Client: My target is very short patch repair protein: MQPLNARTTSAMSKVRQERTTPEERVATVLRELGKAYRRNVRNLPGKPDFANRSKGWVVQVHGCFWHHHDCKRGTVPVNNREEWLVKFAANRVRDQRVEADLRGMGLEVVTVWECETRHHVALTERLVNLR

My starting minibinder is: MSLSKEEREELKEIVQELFNIAFKLHDVITALDEKAPGSDPELANIAYDLFDALYKLMSLIQDLDEAVNQ

The predicted pose of the binder on its target:
Amino acid sequence: MQPLNARTTSAMSKVRQERTTPEERVATVLRELGKAYRRNVRNLPGKPDFANRSKGWVVQVHGCFWHHHDCKRGTVPVNNREEWLVKFAANRVRDQRVEADLRGMGLEVVTVWECETRHHVALTERLVNLR
Amino acid sequence: MSLSKEEREELKEIVQELFNIAFKLHDVITALDEKAPGSDPELANIAYDLFDALYKLMSLIQDLDEAVNQ
């Protein structure tokens, strides 16, 4: 509790900031950049987190665990490891199909990883050129 | 006050149980999604919302895992 929680008490502010969702961080940057968007667009393939149909783009926020990103959070649990890898492979196939469908509709697809959303400058660079 | 080695191992077991639960939830929600094709769009939307909730839950489980292993 003390050094961990004294440092994590001063890190309680960090914990609250880190508890904002990746989607909320993306929304914040899109607003800062002045990009108009709709959220949770259920009538598009993959029901993307953000879209602007008139400007022709989609932003997807991928969780690093479920989409098995090559990063610190793209872990594979020790228990049932082989079964997890099967789930991740199936998710990867589905991701590819969704992306192809969206692009086949003429939409630009930007995929942002959960871990990227923690780095505001990098996130801004991913989104700045959206129409 | 830092966690003892024993306390940390107990928390790691809790984290592993949370992963096991998430695995089973993913199976069950997948079964729902497979049984609710486009013929019932309300069930399909509910299945999507359940996946979305599960994905957000996993992010929190990973935050806990990281905190336990620091």

Where do they meet?

Consultant: Two binder helices cover the target's F65, W66, P77 and W84, a hydrophobic patch flanked by its R42, R73 and K87. All structures and binding effects here come from computation rather than measurement.

Client: In the binder, P37 and L60 have no steady target contact. Do P37→Y and L60→D cost us anything in binding?

Consultant: No, predicted binding improves, and this becomes the parent, the design we build on. Y37 reaches from the binder's loop to target P45, R97 and V98 and hydrogen-bonds to D101. D60 makes no steady contact, so the tyrosine's ring and hydroxyl are the likelier cause.

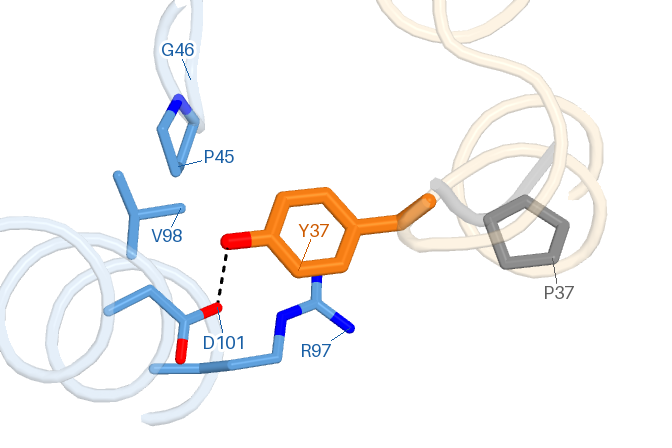
P37→Y near target P45, R97, V98 and D101, with the old side chain overlaid in gray, the new in orange and the target in blue. The close-ups each come from a single predicted structure, whose polar contacts are dashed; the text follows the consensus of the predictions, so the two can differ.

Client: Binder T30 grazes target R94, Y48 lies against G46 and K47, and M58 against F65 and W66. What's the outcome of T30→V, Y48→M and M58→A, plus Y37→R at that loop contact?

Consultant: No meaningful predicted shift, so the parent stays. V30, M48 and A58 keep the same partners, while R37 loses the tyrosine's contacts and sits near the like-charged target R97. That looks unfavorable, so the contacts don't explain the tie.

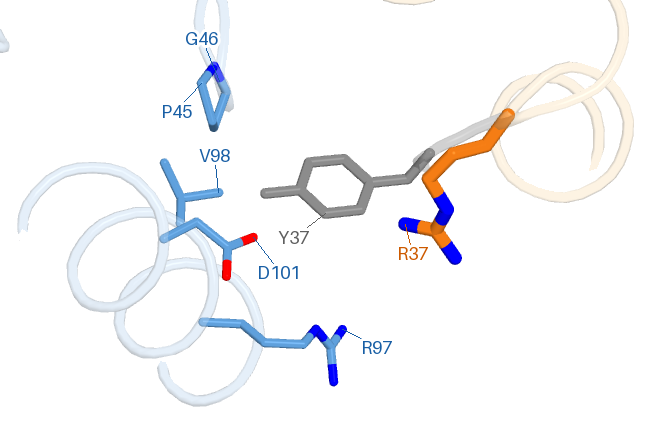
Y37→R beside target P45, R97, V98 and D101.

Client: Binder F23 rests on target E83, W84 and K87, and Y55 on W66. If we make F23→L and Y55→M, do we lose affinity?

Consultant: Yes, predicted affinity falls, and we keep the parent. Both replacements retain those neighbors, and L23 adds target N80. However, binder H26 loses its hydrogen bond to target K87, and binder D52 its salt bridge to K47, so the cost may be indirect.

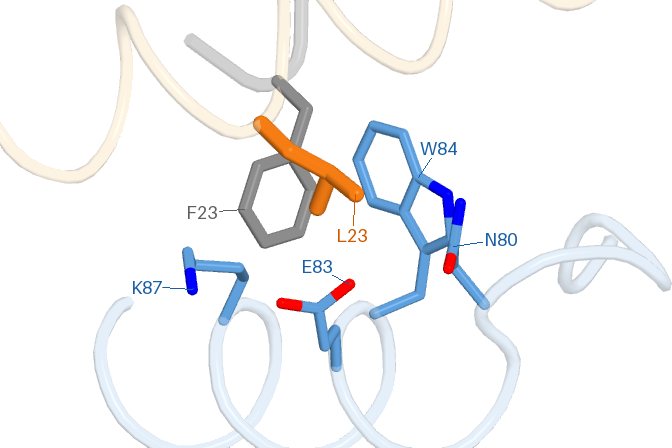
F23→L among target N80, E83, W84 and K87.

Client: Binder P41 has no steady partner, while Y55 leans on target W66. Could you tell me how binding shifts, if at all, with P41→Q and Y55→N?

Consultant: It shifts upward in the prediction, and both changes carry forward. Q41 hydrogen-bonds to the backbone of target R42, while N55 only brushes W66. The new bond may supply the gain, and a ring at 55 seems dispensable.

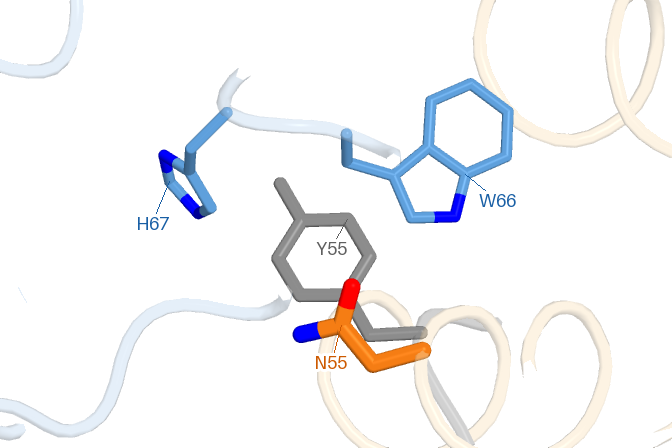
Y55→N near target W66 and H67.

Client: Binder L54 and M58 both touch target W66, and M58 also meets F65. Do L54→P and M58→A cost us binding?

Consultant: Yes, predicted binding drops sharply, so neither is kept. Both positions lose steady contact with the target. A58 was tolerated in an earlier round, which points toward proline disturbing the helix here, or toward the effect of shrinking both side chains together.

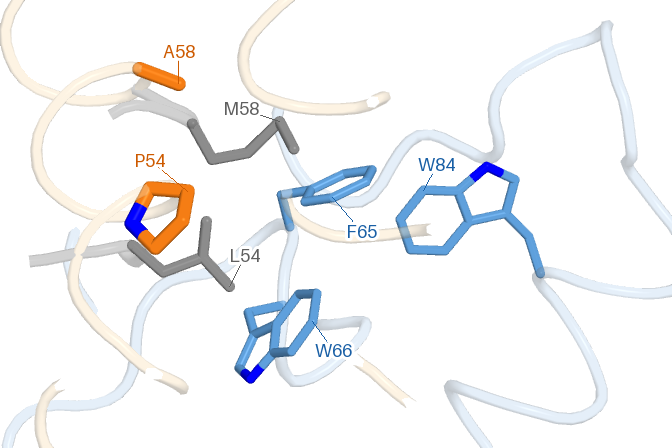
L54→P and M58→A by target F65, W66 and W84.

Client: Binder F19 nestles against target F65, P77 and W84, and Y37 against P45, R97, V98 and D101. What's the outcome of F19→S with Y37→M?

Consultant: A large predicted reduction, and the parent stands. S19 merely skims target W84, and M37 skims R97. Removing both rings probably strips packing from two separate patches, though their shares can't be separated.

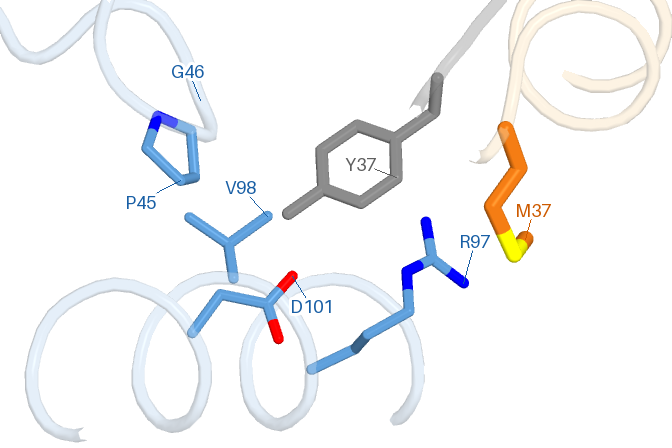
Y37→M near target P45, R97, V98 and D101.

Client: Binder Q16 hydrogen-bonds to target N79. If we make Q16→N, with F19→Y in the hydrophobic patch, do we lose affinity?

Consultant: No, modelled affinity is kept, though the parent isn't replaced. N16 still bonds to target N79, and Y19 still meets F65, P77 and W84. Conserving the amide and the ring apparently preserves their roles.

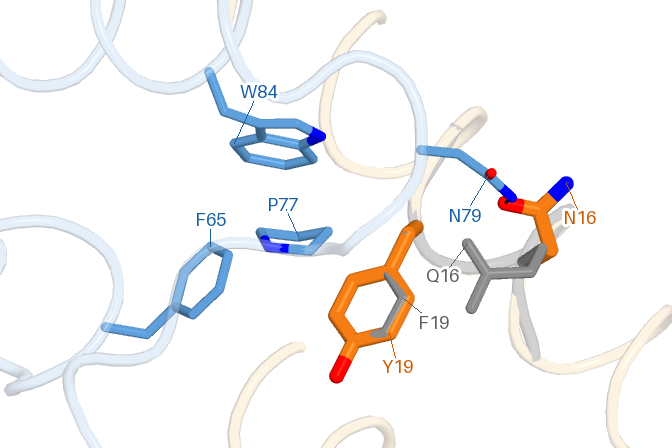
Q16→N and F19→Y with target F65, P77, N79 and W84.

Client: Binder Y37 bonds to target D101, and N55 brushes W66. How does binding shift, if at all, with Y37→P and N55→Y?

Consultant: Downward, as computed, so we stay with the parent. Y55 lies against target G63 and W66, but P37 has no steady partner, and binder Q41 loses its bond to target R42. Added packing at 55 seemingly can't replace the loop's hold.

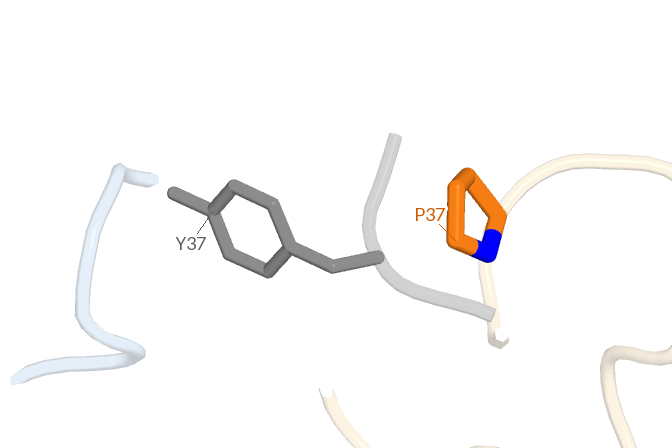
Y37→P, with the old binder laid onto the new pose and no target residue near enough to draw.

Client: With binder N55 at the edge of target W66, and M58 on F65 and W66, do N55→D and M58→A cost us anything?

Consultant: No cost; predicted binding holds, and the parent remains. D55 lightly touches target G63, W66 and H67, and A58 still reaches both rings. This suggests that the earlier loss with L54→P wasn't due to alanine alone.

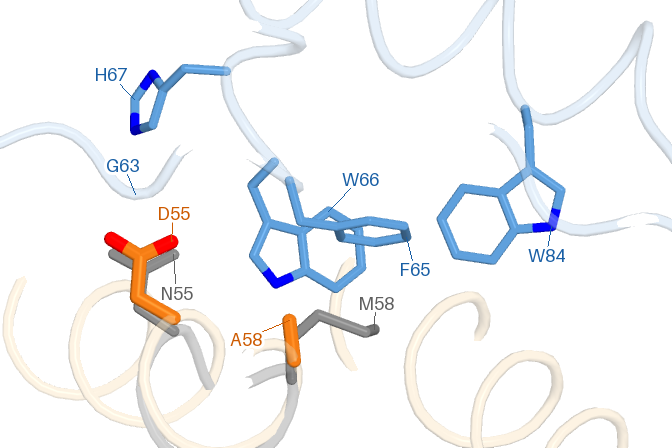
N55→D and M58→A near target G63, F65, W66 and H67.

Client: Binder F23 contacts target E83, W84 and K87, Y48 contacts G46 and K47, and L54 contacts W66. Binder V28 has no steady partner. What's the outcome of F23→M, V28→A, Y48→Q and L54→P?

Consultant: A predicted improvement, giving a new parent. M23 and Q48 keep those neighbors, and A28 stays off the interface. P54 rests on target W66 with a backbone hydrogen bond, and binder E34 gains a salt bridge to target R94. Proline may work here because binder M58 is retained, but no single change can take the credit.

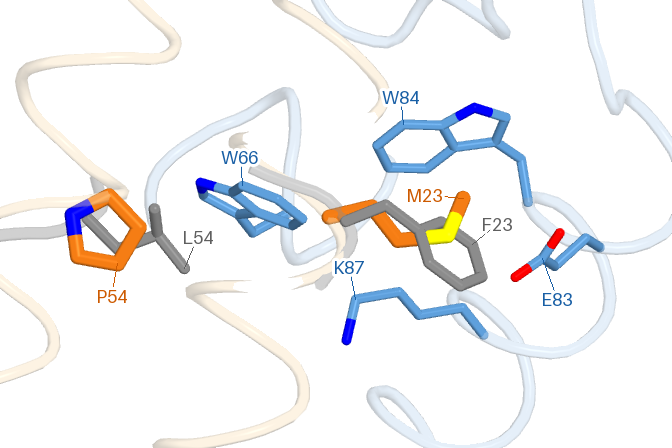
F23→M and L54→P against target W66, E83, W84 and K87.

Client: Binder Q62 touches target F65 and hydrogen-bonds to T75 and the R73 backbone, while binder E66 grazes R73. If we make Q62→Y and E66→L, do we lose affinity?

Consultant: Yes, expected affinity falls, so both are dropped. Y62 just leans on target R73, without those bonds, and L66 has no steady contact. Glutamine's amide probably suits this polar edge better than a bulky ring.

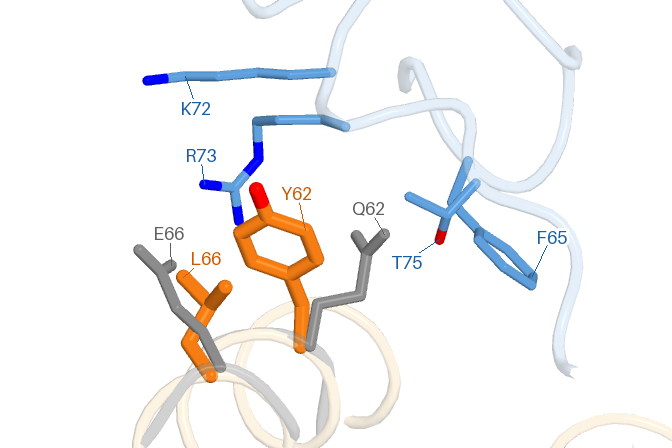
Q62→Y and E66→L near target F65, R73 and T75.

Client: Binder Q16 lies along target V78 and N79, and P54 on W66, each with a hydrogen bond. How does binding shift, if at all, with Q16→Y and P54→F?

Consultant: It shifts far downward in the prediction, and the parent stays. Y16 still touches target N79, and F54 touches W66, but both hydrogen bonds vanish. The larger rings may prevent a close fit at either spot.

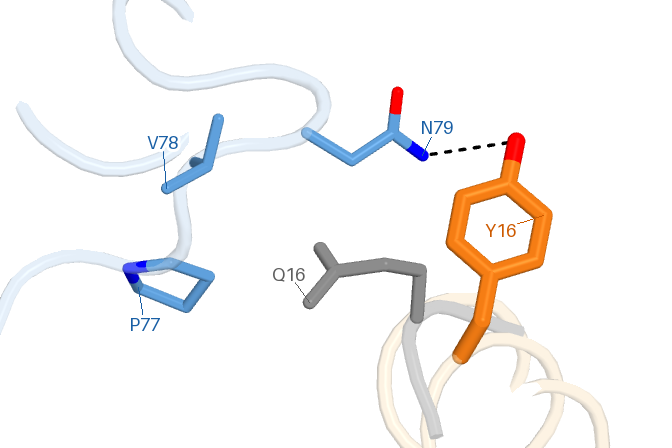
Q16→Y beside target P77, V78 and N79.

Client: Binder H26 touches target W66 and bonds to K87, and E34 pairs with R94. Binder S59 has a backbone bond to target R73, which E66 grazes. Do H26→N, E34→G, S59→M and E66→N cost us binding?

Consultant: Yes, the predicted loss is large, and none is kept. M59 retains the backbone bond and adds target P22 and E114, while N66 still grazes R73. But N26 loses target K87 and G34 loses R94. Those missing polar links may explain it, and glycine could also loosen the helix.

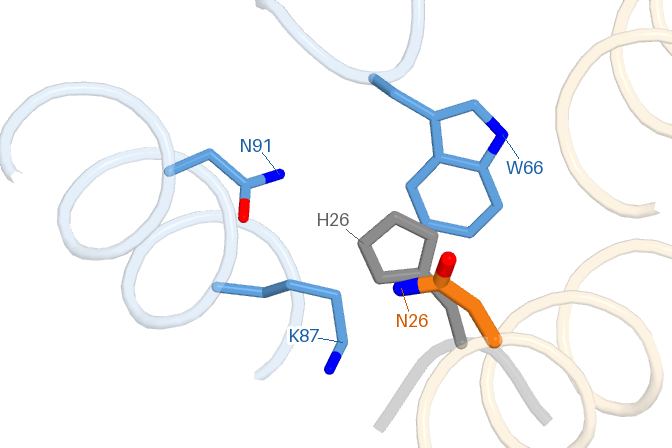
H26→N near target W66, K87 and N91.

Client: Binder F19 sits on target F65 and P77, and D33 just reaches R97. What's the outcome of F19→V with D33→P?

Consultant: A steep reduction in computed binding, leaving the parent in place. V19 keeps target P77 but loses F65, and P33 has no steady contact. Valine is probably too short to fill the ring's space, and proline may distort the first helix.

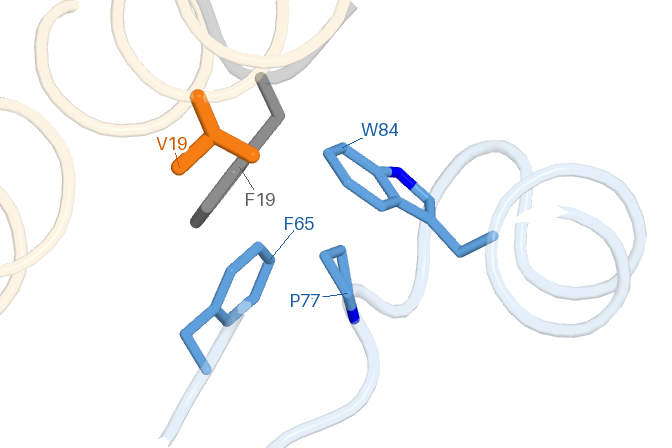
F19→V by target F65, P77 and W84.

Client: Binder T30 rests against target R94, and M58 against F65 and W66. If we make T30→Q and M58→W, do we lose affinity?

Consultant: Yes, predicted affinity falls greatly, so neither carries forward. Q30 trades target R94 for a hydrogen bond to N91. W58 spreads onto target P77 and W84, while binder F19 loses F65 and P77. The tryptophan may be gaining its contacts by crowding out a useful neighbor.

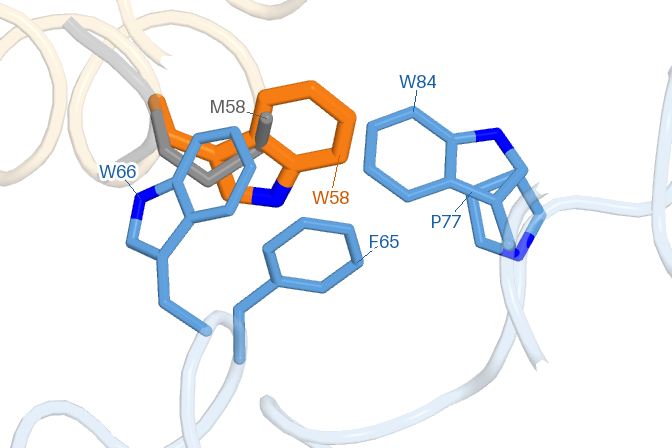
M58→W among target F65, W66, P77 and W84.

Client: Binder M23 spans target E83, W84 and K87, and M58 covers F65 and W66. Could you tell me how binding shifts, if at all, with M23→A and M58→I?

Consultant: It doesn't shift appreciably in the prediction, and the parent stays. A23 keeps only target W84, while I58 touches both F65 and W66. Bulk at 23 appears optional, and isoleucine seems an adequate hydrophobic substitute at 58.

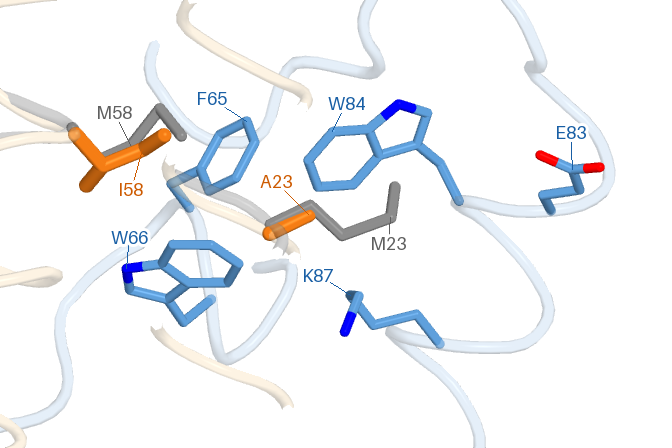
M23→A and M58→I with target F65, W66, E83, W84 and K87.

Client: Which design comes out best overall?

Consultant: The current parent, predicted to bind far better than the start. It carries F23→M, V28→A, P37→Y, P41→Q, Y48→Q, L54→P, Y55→N and L60→D.

Its sequence is: MSLSKEEREELKEIVQELFNIAMKLHDAITALDEKAYGSDQELANIAQDLFDAPNKLMSDIQDLDEAVNQ

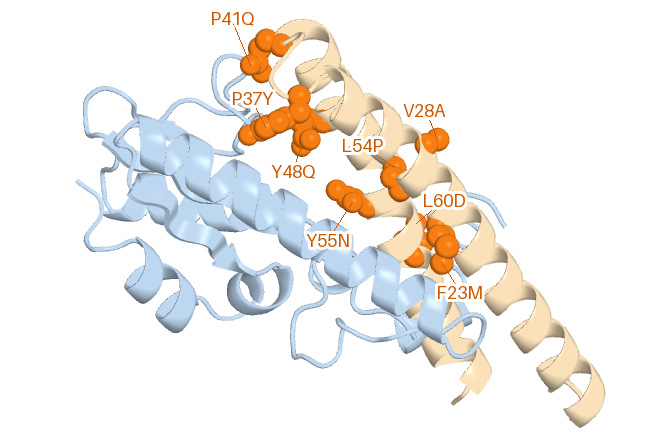
The final complex, with the target pale blue, the binder pale orange and side chains that differ from the start as orange spheres.

Client: What does this target want from a binder?

Consultant: The predictions favor an aromatic ring at binder position 19, against target F65 and P77, and tyrosine at 37, reaching target P45, R97, V98 and D101. At 58 they favor a moderate hydrophobic side chain over target F65 and W66, with leucine or proline nearby at 54.

Around that core they favor polar links: binder Q16 to target N79, H26 to K87, E34 to R94, Q41 to R42, and Q62 to R73 and T75. Binder positions 23, 48 and 55 are more accommodating.

They disfavor small residues at binder position 19, bulky rings at 16, 54, 58 or 62, and P54 paired with A58. Every round combined changes, so these preferences for individual positions remain inferences.